The target is a bacterial GRAM domain-containing protein: MAKFQLQENETLIGSGMMAYKHKKSPASQPTRGTIYVTNQRVCYYESWSNYVYMDLPLSEVAGYDTNRALFVTFVYIYDKNNTRYAFSGFPAKKLQGWLEQVGVKKLDR

The starting antibody Fv, each chain numbered sequentially: VH: QVQLVQSGAEVKKPGSSVKVSCKVSGGIFIYYIINWVRQAPGQGLEWMGRIFPFFDSINYAQKFQGRVTITADESTSTAYMELSSLRSEDTAVYYCARGSLWEDEEIWGQGTMVTVSS VL: DIQMTQSPSSLSASVGDRVTITCQASQDIDDDLNWYQHKPGKAPNLLISDATTLRTGVPSRFSGSGSGTHFTFTISSLQPEDIATYYCQHYDLNDPVTFGQGTKLEIK

In silico complex, binder last:
Amino acid sequence: MAKFQLQENETLIGSGMMAYKHKKSPASQPTRGTIYVTNQRVCYYESWSNYVYMDLPLSEVAGYDTNRALFVTFVYIYDKNNTRYAFSGFPAKKLQGWLEQVGVKKLDR
Amino acid sequence: QVQLVQSGAEVKKPGSSVKVSCKVSGGIFIYYIINWVRQAPGQGLEWMGRIFPFFDSINYAQKFQGRVTITADESTSTAYMELSSLRSEDTAVYYCARGSLWEDEEIWGQGTMVTVSS
Amino acid sequence: DIQMTQSPSSLSASVGDRVTITCQASQDIDDDLNWYQHKPGKAPNLLISDATTLRTGVPSRFSGSGSGTHFTFTISSLQPEDIATYYCQHYDLNDPVTFGQGTKLEIK
Repeated sequence: MAKFQLQENETLIGSGMMAYKHKKSPASQPTRGTIYVTNQRVCYYESWSNYVYMDLPLSEVAGYDTNRALFVTFVYIYDKNNTRYAFSGFPAKKLQGWLEQVGVKKLDR
Repeated sequence: QVQLVQSGAEVKKPGSSVKVSCKVSGGIFIYYIINWVRQAPGQGLEWMGRIFPFFDSINYAQKFQGRVTITADESTSTAYMELSSLRSEDTAVYYCARGSLWEDEEIWGQGTMVTVSS
Repeated sequence: DIQMTQSPSSLSASVGDRVTITCQASQDIDDDLNWYQHKPGKAPNLLISDATTLRTGVPSRFSGSGSGTHFTFTISSLQPEDIATYYCQHYDLNDPVTFGQGTKLEIK
């Protein structure tokens, strides 16, 4: 798989390593990878293979939400089809800031 | 389903070291955050440090920096806390506690009594 | 490190009483605050996370409120099984964890 690369007129806002939880199986192992927030999209590349688990143009992002578990914060990114992408890790607060910088808003409860 | 089983009680002399183990059964150990907390007799709870293997992260409370070493063995799903240069005020029950990347649940070990006496 | 100060250090109340315990942080911690119950011979038990969120399986007589630097924990109707020491805890994955000094609760 190709590594993450900026597209034409694309500026990186922030990136950070996060765990991605697969929805399809409760027994599935979390994926280790990097989330990228740019002025054009939000995407997530798996660390070893560069497999792309999420690649959403900002126009397809409905918003985000959080859930603060003990010792860990989860960040959920939703597309306009109500698909939920679940992430956790150290940069969770920074990720929220990067999303807000590009107009992706926290969803109302 | 997930259980944390700690090593047995220990009696130590001042100046020695103690290494407490915390074996995690069930789940996937690399995705757990293991915290170490102690309580001396008549005292409150005191956080010592944590290890987060998924991100290769270890953090220590300032009070214990230089005396505590926290490690993990992924092949045996076991975390360890070693406290050196023991003093009588280190007499306490030592707990390990697990958080998780994926589960909104905290699980504690049964505690390990460490007695430091001359 | 952030300091957590609980009040009172101990209290005695009757079954059915409303019990209130407070916790003050040395700086603004938003709602990064947990409440624990600790009974002798047992591991600590998390009752409330994020200042106000009641954990699954915890009786509804327990509640928490506050944000910033001042937090309150309430037992609306004290039960015999609520004899314990209660702790507030500041948590953040990026910061050292800090416990308050505890409040020992006894029943008359």

All structures and effects on binding here are computed predictions, not measurements.

## Variant 1

Problem: The starting antibody is the first template. How does it respond to heavy-chain F54→V (CDR-H2) and G99→S (CDR-H3) with light-chain N94→L (CDR-L3)?

Solution: Predicted binding is reduced, and no reliable pose emerges. F54 rests on target A19 and R32 while the other two only graze the target, so losing its ring may matter most.

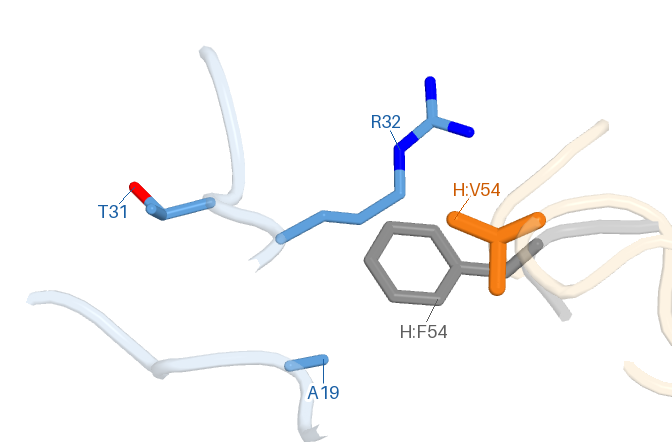
Heavy-chain F54→V near target A19, T31 and R32, with the old side chain gray, the new orange and the target blue. Each close-up shows one of several predicted models, with close polar atoms joined by dashes; the text counts only contacts that most of the models share.

## Variant 2

Problem: What follows from heavy-chain Y31→L (CDR-H1), F55→M (CDR-H2) and D104→I (CDR-H3)?

Solution: A predicted loss, with uncertain placement. In the template, Y31 meets target Q29 and P30, F55 covers target M17, M18, G89 and F90, and D104 touches target A69. Flexible side chains may replace broad rings poorly.

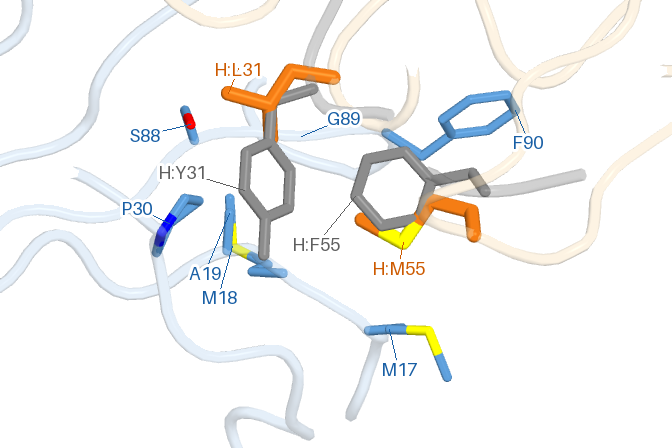
Heavy-chain F55→M and Y31→L near target M17, M18, P30 and F90.

## Variant 3

Problem: Does light-chain P96→K in CDR-L3 matter?

Solution: Predicted binding is unchanged, so the template stays. Neither residue holds a lasting contact with the target.

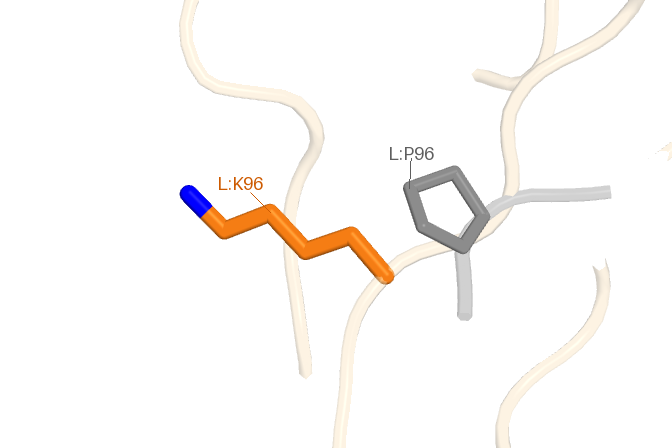
Light-chain P96→K, with no target residue close enough to draw.

## Variant 4

Problem: What about light-chain N94→Y in the same loop?

Solution: It performs about equally in silico and is not kept. Asparagine skims target F90, whereas tyrosine packs against it and hydrogen-bonds to its backbone. Added contacts need not bring a predicted gain.

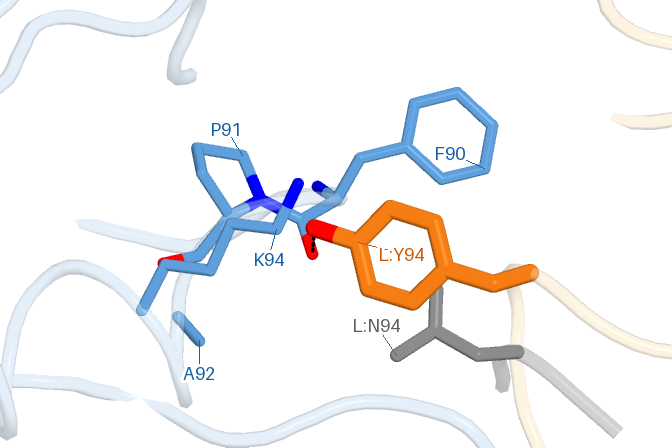
Light-chain N94→Y near target F90, P91, A92 and K94.

## Variant 5

Problem: How do heavy-chain Y31→N and L101→R (CDR-H3) fare with light-chain D31→Y (CDR-L1)?

Solution: The variant underperforms in silico and cannot be placed reliably. It gives up the Y31 ring, leucine's nonpolar contact with target A19, and D31's salt bridge to target R68. Any could be responsible.

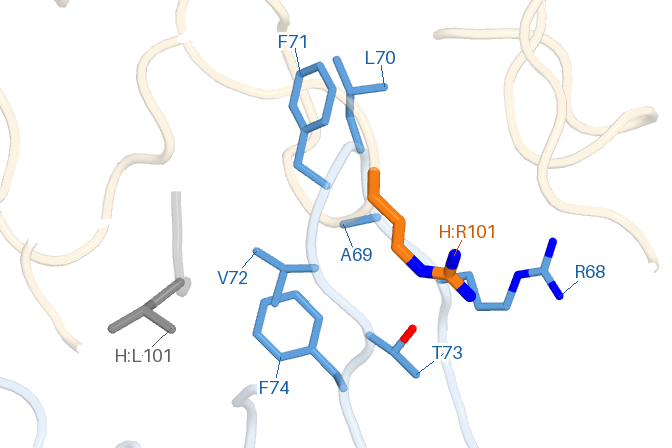
Heavy-chain L101→R, overlaid on the template's pose, with target R68 through F74.

## Variant 6

Problem: What if heavy-chain L101→R comes with S57→A (CDR-H2) and S100→A (CDR-H3)?

Solution: The variant is predicted to bind more weakly, its pose unresolved. Originally, S57 touches target F90 and S100 brushes target V72 and F74. Arginine may suit this nonpolar area poorly, but it is not tested alone.

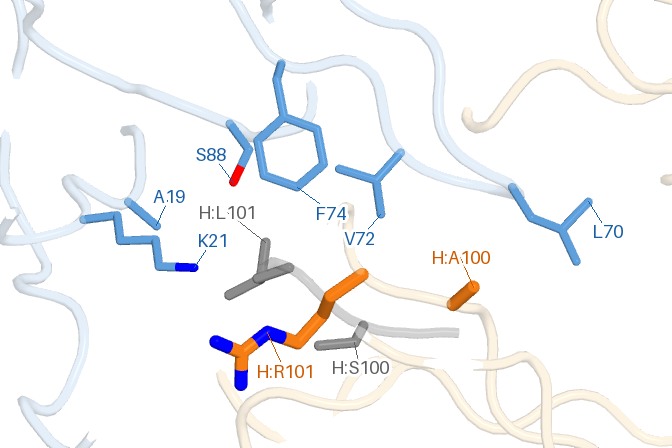
Heavy-chain L101→R and S100→A, overlaid on the template's pose, near target A19, V72 and F74.

## Variant 7

Problem: What do heavy-chain D56→Y (CDR-H2), L101→V and W102→Y (CDR-H3) do?

Solution: Predicted binding holds level, and the template stays. Y56 trades a salt bridge with target R32 for a hydrogen bond and packing, while V101 makes a backbone hydrogen bond to target S88. Y102 only grazes target F74, losing tryptophan's hold on target A19, K21 and P30. Gains and losses may cancel.

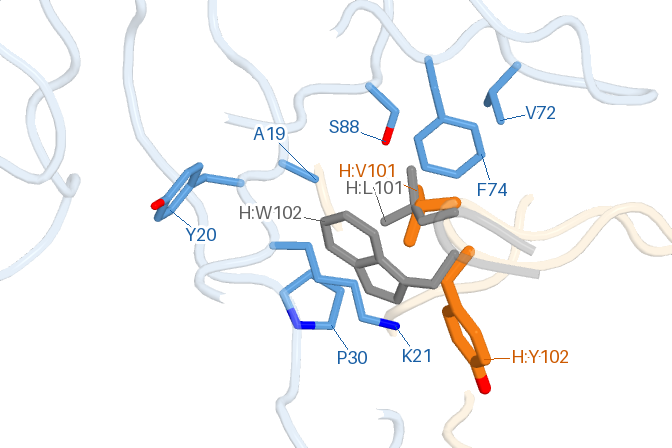
Heavy-chain W102→Y and L101→V near target A19, K21, F74 and S88.

## Variant 8

Problem: How do heavy-chain N35→D (CDR-H1), F52→N (CDR-H2) and L101→H perform?

Solution: They are predicted to diminish binding, leaving no dependable pose. The original residues contact target F71, F90 and A19 respectively, nonpolar partners that plausibly disfavor added polarity.

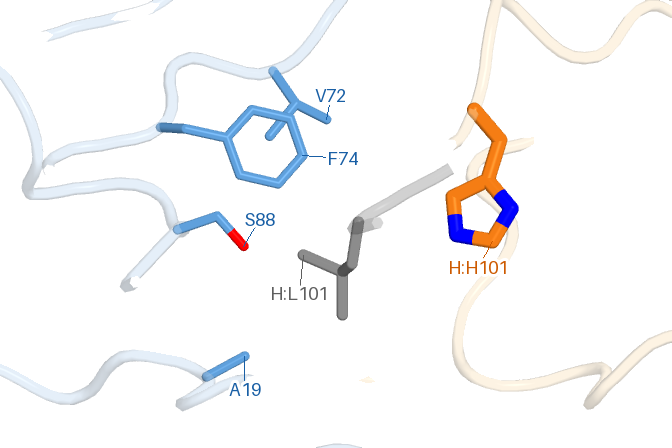
Heavy-chain L101→H, overlaid on the template's pose, near target A19, V72, F74 and S88.

## Variant 9

Problem: What does heavy-chain S100→V do alone?

Solution: Predicted binding is improved, and this becomes the template. Valine has no lasting target contact, but heavy-chain L101 now reaches target P30 and light-chain D92 forms a salt bridge with target K93, while heavy-chain D104 leaves target A69. The branched side chain may act indirectly by shaping CDR-H3.

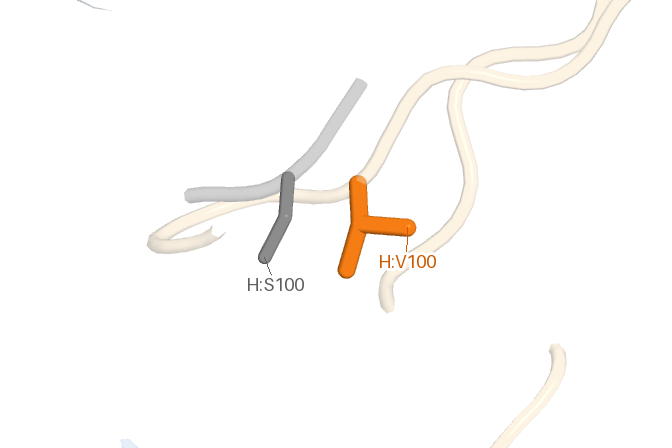
Heavy-chain S100→V, with no target residue close enough to draw.

## Variant 10

Problem: What happens next door with heavy-chain L101→P?

Solution: A large predicted loss, without a trustworthy pose. Leucine lies against target A19 and P30. Proline is shorter and restricts the backbone, which this template apparently cannot accommodate.

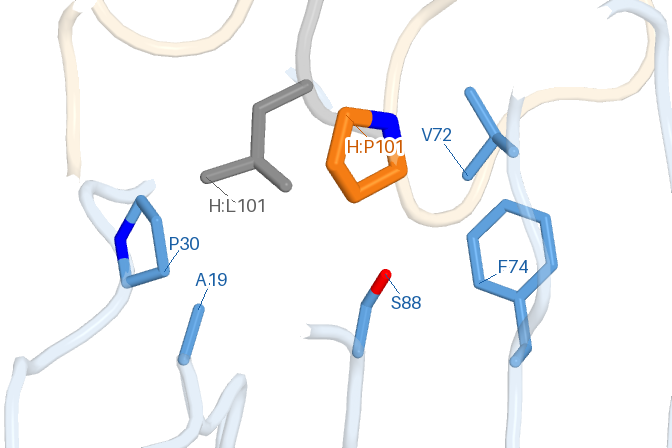
Heavy-chain L101→P near target A19, P30, V72 and F74.

## Variant 11

Problem: How does CDR-H3 take heavy-chain G99→I?

Solution: Predicted binding is reduced. Isoleucine packs against target F71, which glycine only grazes, but heavy-chain I33, L101 and E106 lose target F71, P30 and L70 respectively. The added bulk may displace its neighbors.

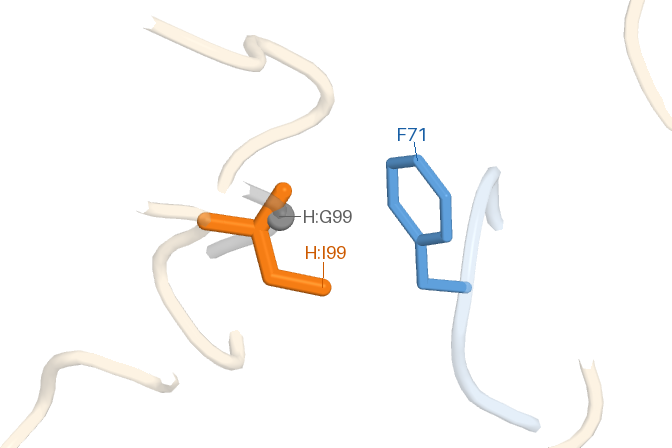
Heavy-chain G99→I beside target F71.

## Variant 12

Problem: What if heavy-chain F29→S and I30→T in CDR-H1 accompany L101→P?

Solution: The variant is predicted to bind far more tightly and becomes the template. F29 and I30 have no stable target contacts, whereas S29 brushes target Q29 and T30 hydrogen-bonds to it through backbone and side chain. Heavy-chain I28 gains packing on target A27 and a backbone hydrogen bond to target Q29, and P101 settles on target V72 and F74. Since proline alone is a predicted loss, the CDR-H1 pair evidently makes the difference, perhaps by anchoring a pose that suits it.

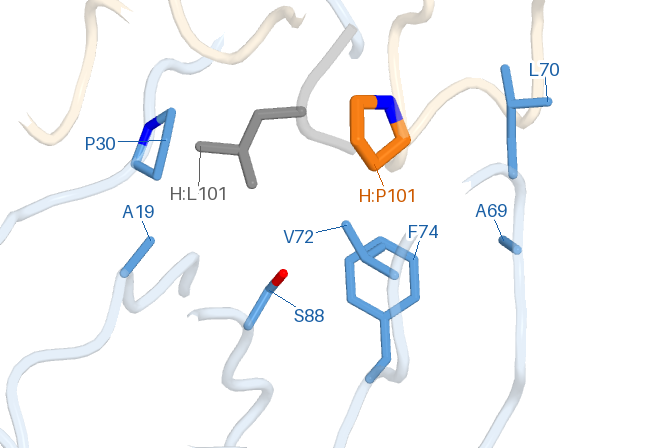
Heavy-chain L101→P near target A19, P30, V72 and F74.

## Variant 13

Problem: What is the effect of heavy-chain Y31→T?

Solution: Predicted binding falls sharply. In this template, tyrosine packs against target A19, P30 and S88 and hydrogen-bonds to that serine's side chain and backbone. Threonine, probably too short, keeps only target P30. The pose shifts, and the backbone bonds to target Q29 disappear.

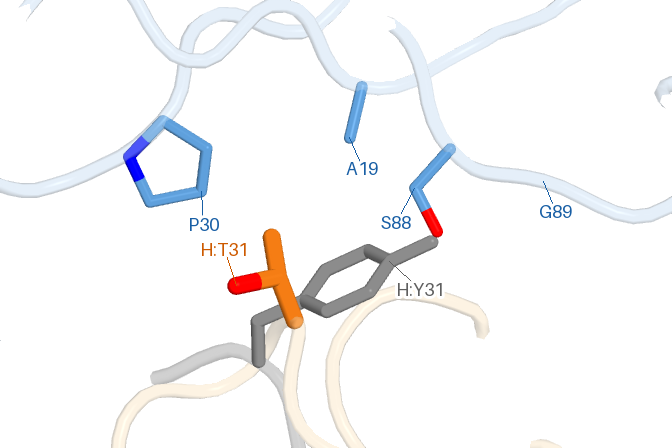
Heavy-chain Y31→T near target A19, P30, S88 and G89.

## Variant 14

Problem: How do heavy-chain D56→N and P101→I combine with light-chain Y91→F (CDR-L3)?

Solution: They underperform greatly in silico. Neutral N56 loses the salt bridge to target R32, I101 keeps target V72 but not F74, and the backbone bonds to target Q29 vanish. F91 preserves tyrosine's contacts with target R68 and F71, making the heavy-chain substitutions likelier causes.

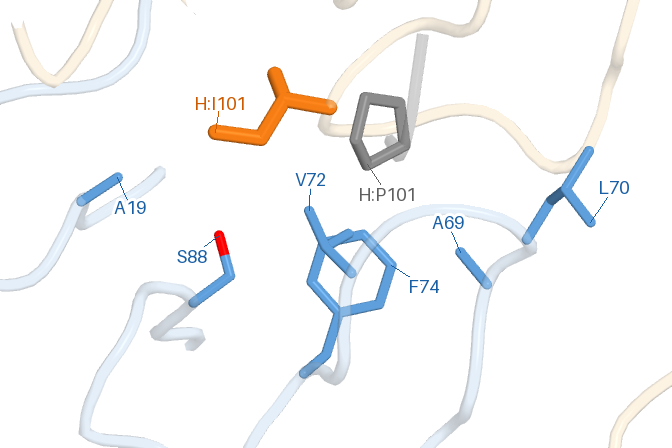
Heavy-chain P101→I near target A19, V72 and F74.

## Variant 15

Problem: What results from heavy-chain W102→Y with light-chain Y91→K and L93→S (CDR-L3)?

Solution: Predicted binding is much weaker. Y102 loses target A19 and S88, K91 loses the backbone hydrogen bond to target R68, and S93 loses target V72. Thinner packing may contribute, though W102→Y is tolerated within variant 7.

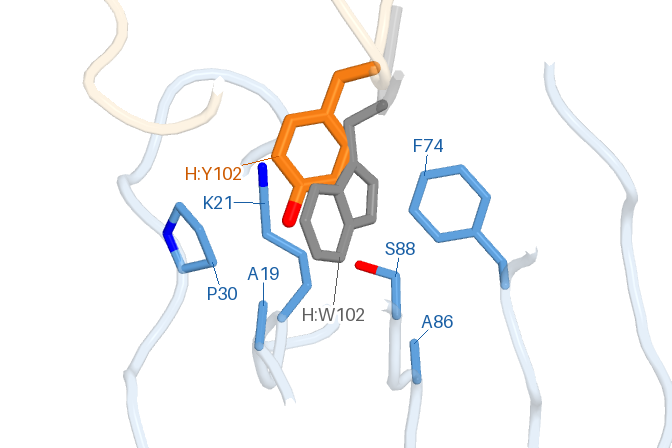
Heavy-chain W102→Y near target A19, K21, P30 and F74.

## Variant 16

Problem: How does heavy-chain F55→I fare in CDR-H2?

Solution: It is predicted to diminish binding severely. Isoleucine retains target M17, M18 and A19 but not R32, G89 or F90. The pose shifts, breaking the backbone bonds to target Q29. Hydrophobicity without the ring's reach seems insufficient.

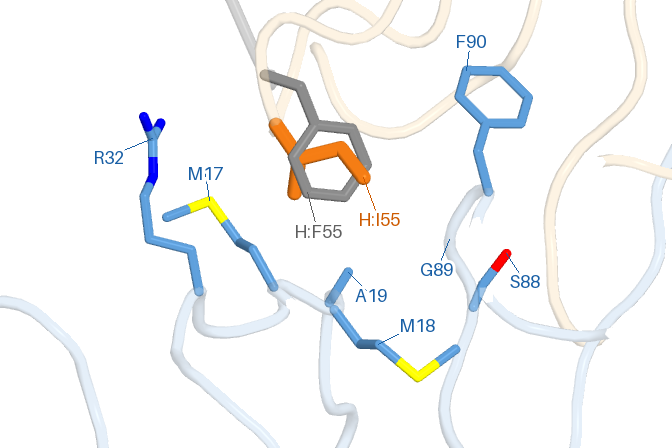
Heavy-chain F55→I near target M17, M18, R32 and F90.

## Variant 17

Problem: What about heavy-chain I33→V (CDR-H1) with light-chain D32→T (CDR-L1) and L93→Q?

Solution: The predicted loss is large. T32 still touches target R68 but forfeits salt bridges to target R68 and K93, a plausible cause. V33 adds target V72, while Q93 exchanges that contact for a hydrogen bond to target T73's backbone. Heavy-chain F55 also loses target M18, A19 and R32.

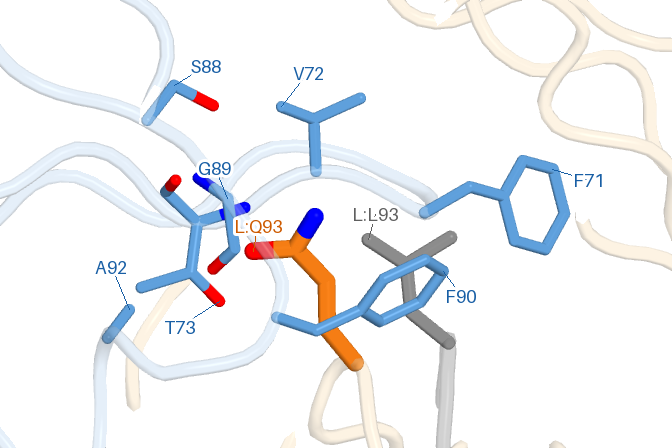
Light-chain L93→Q near target V72, T73 and F90.

## What the target wants

The best design is variant 12, predicted to bind far more tightly than the start, with heavy-chain F29→S, I30→T, S100→V and L101→P: VH: QVQLVQSGAEVKKPGSSVKVSCKVSGGISTYYIINWVRQAPGQGLEWMGRIFPFFDSINYAQKFQGRVTITADESTSTAYMELSSLRSEDTAVYYCARGVPWEDEEIWGQGTMVTVSS VL: DIQMTQSPSSLSASVGDRVTITCQASQDIDDDLNWYQHKPGKAPNLLISDATTLRTGVPSRFSGSGSGTHFTFTISSLQPEDIATYYCQHYDLNDPVTFGQGTKLEIK

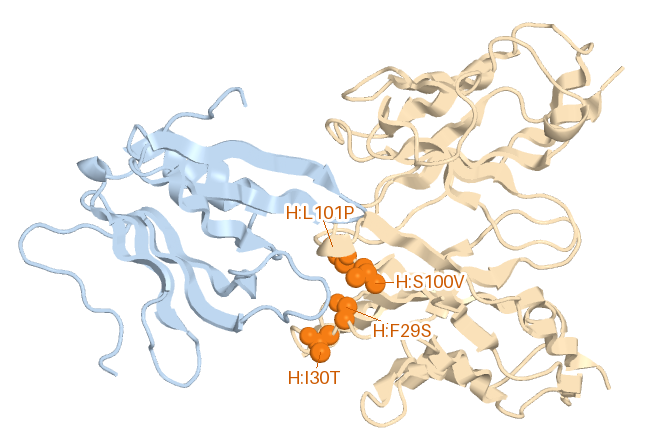
The final complex, with the target pale blue, the binder pale orange and the substituted side chains as orange spheres.

The predictions favor large aromatics at the heavy chain's main contacts: Y31 reaching target S88, F55 spanning target M17, R32 and F90, and, on less direct evidence, F52, F54 and W102. They also favor heavy-chain V100 and the combination of small polar S29 and T30 near target Q29 with compact P101 against target V72 and F74.

Around this core, modelled binding pairs acidic side chains with basic ones: heavy-chain D56 with target R32, light-chain D50 with target R68, and light-chain D32 and D92 with target R68 and K93.

The predictions discourage shrinking heavy-chain Y31 or F55, adding bulk at G99, or introducing P101 without the CDR-H1 substitutions. More tentatively, they disfavor arginine or histidine at heavy-chain position 101 and neutralizing the light-chain aspartates facing target R68.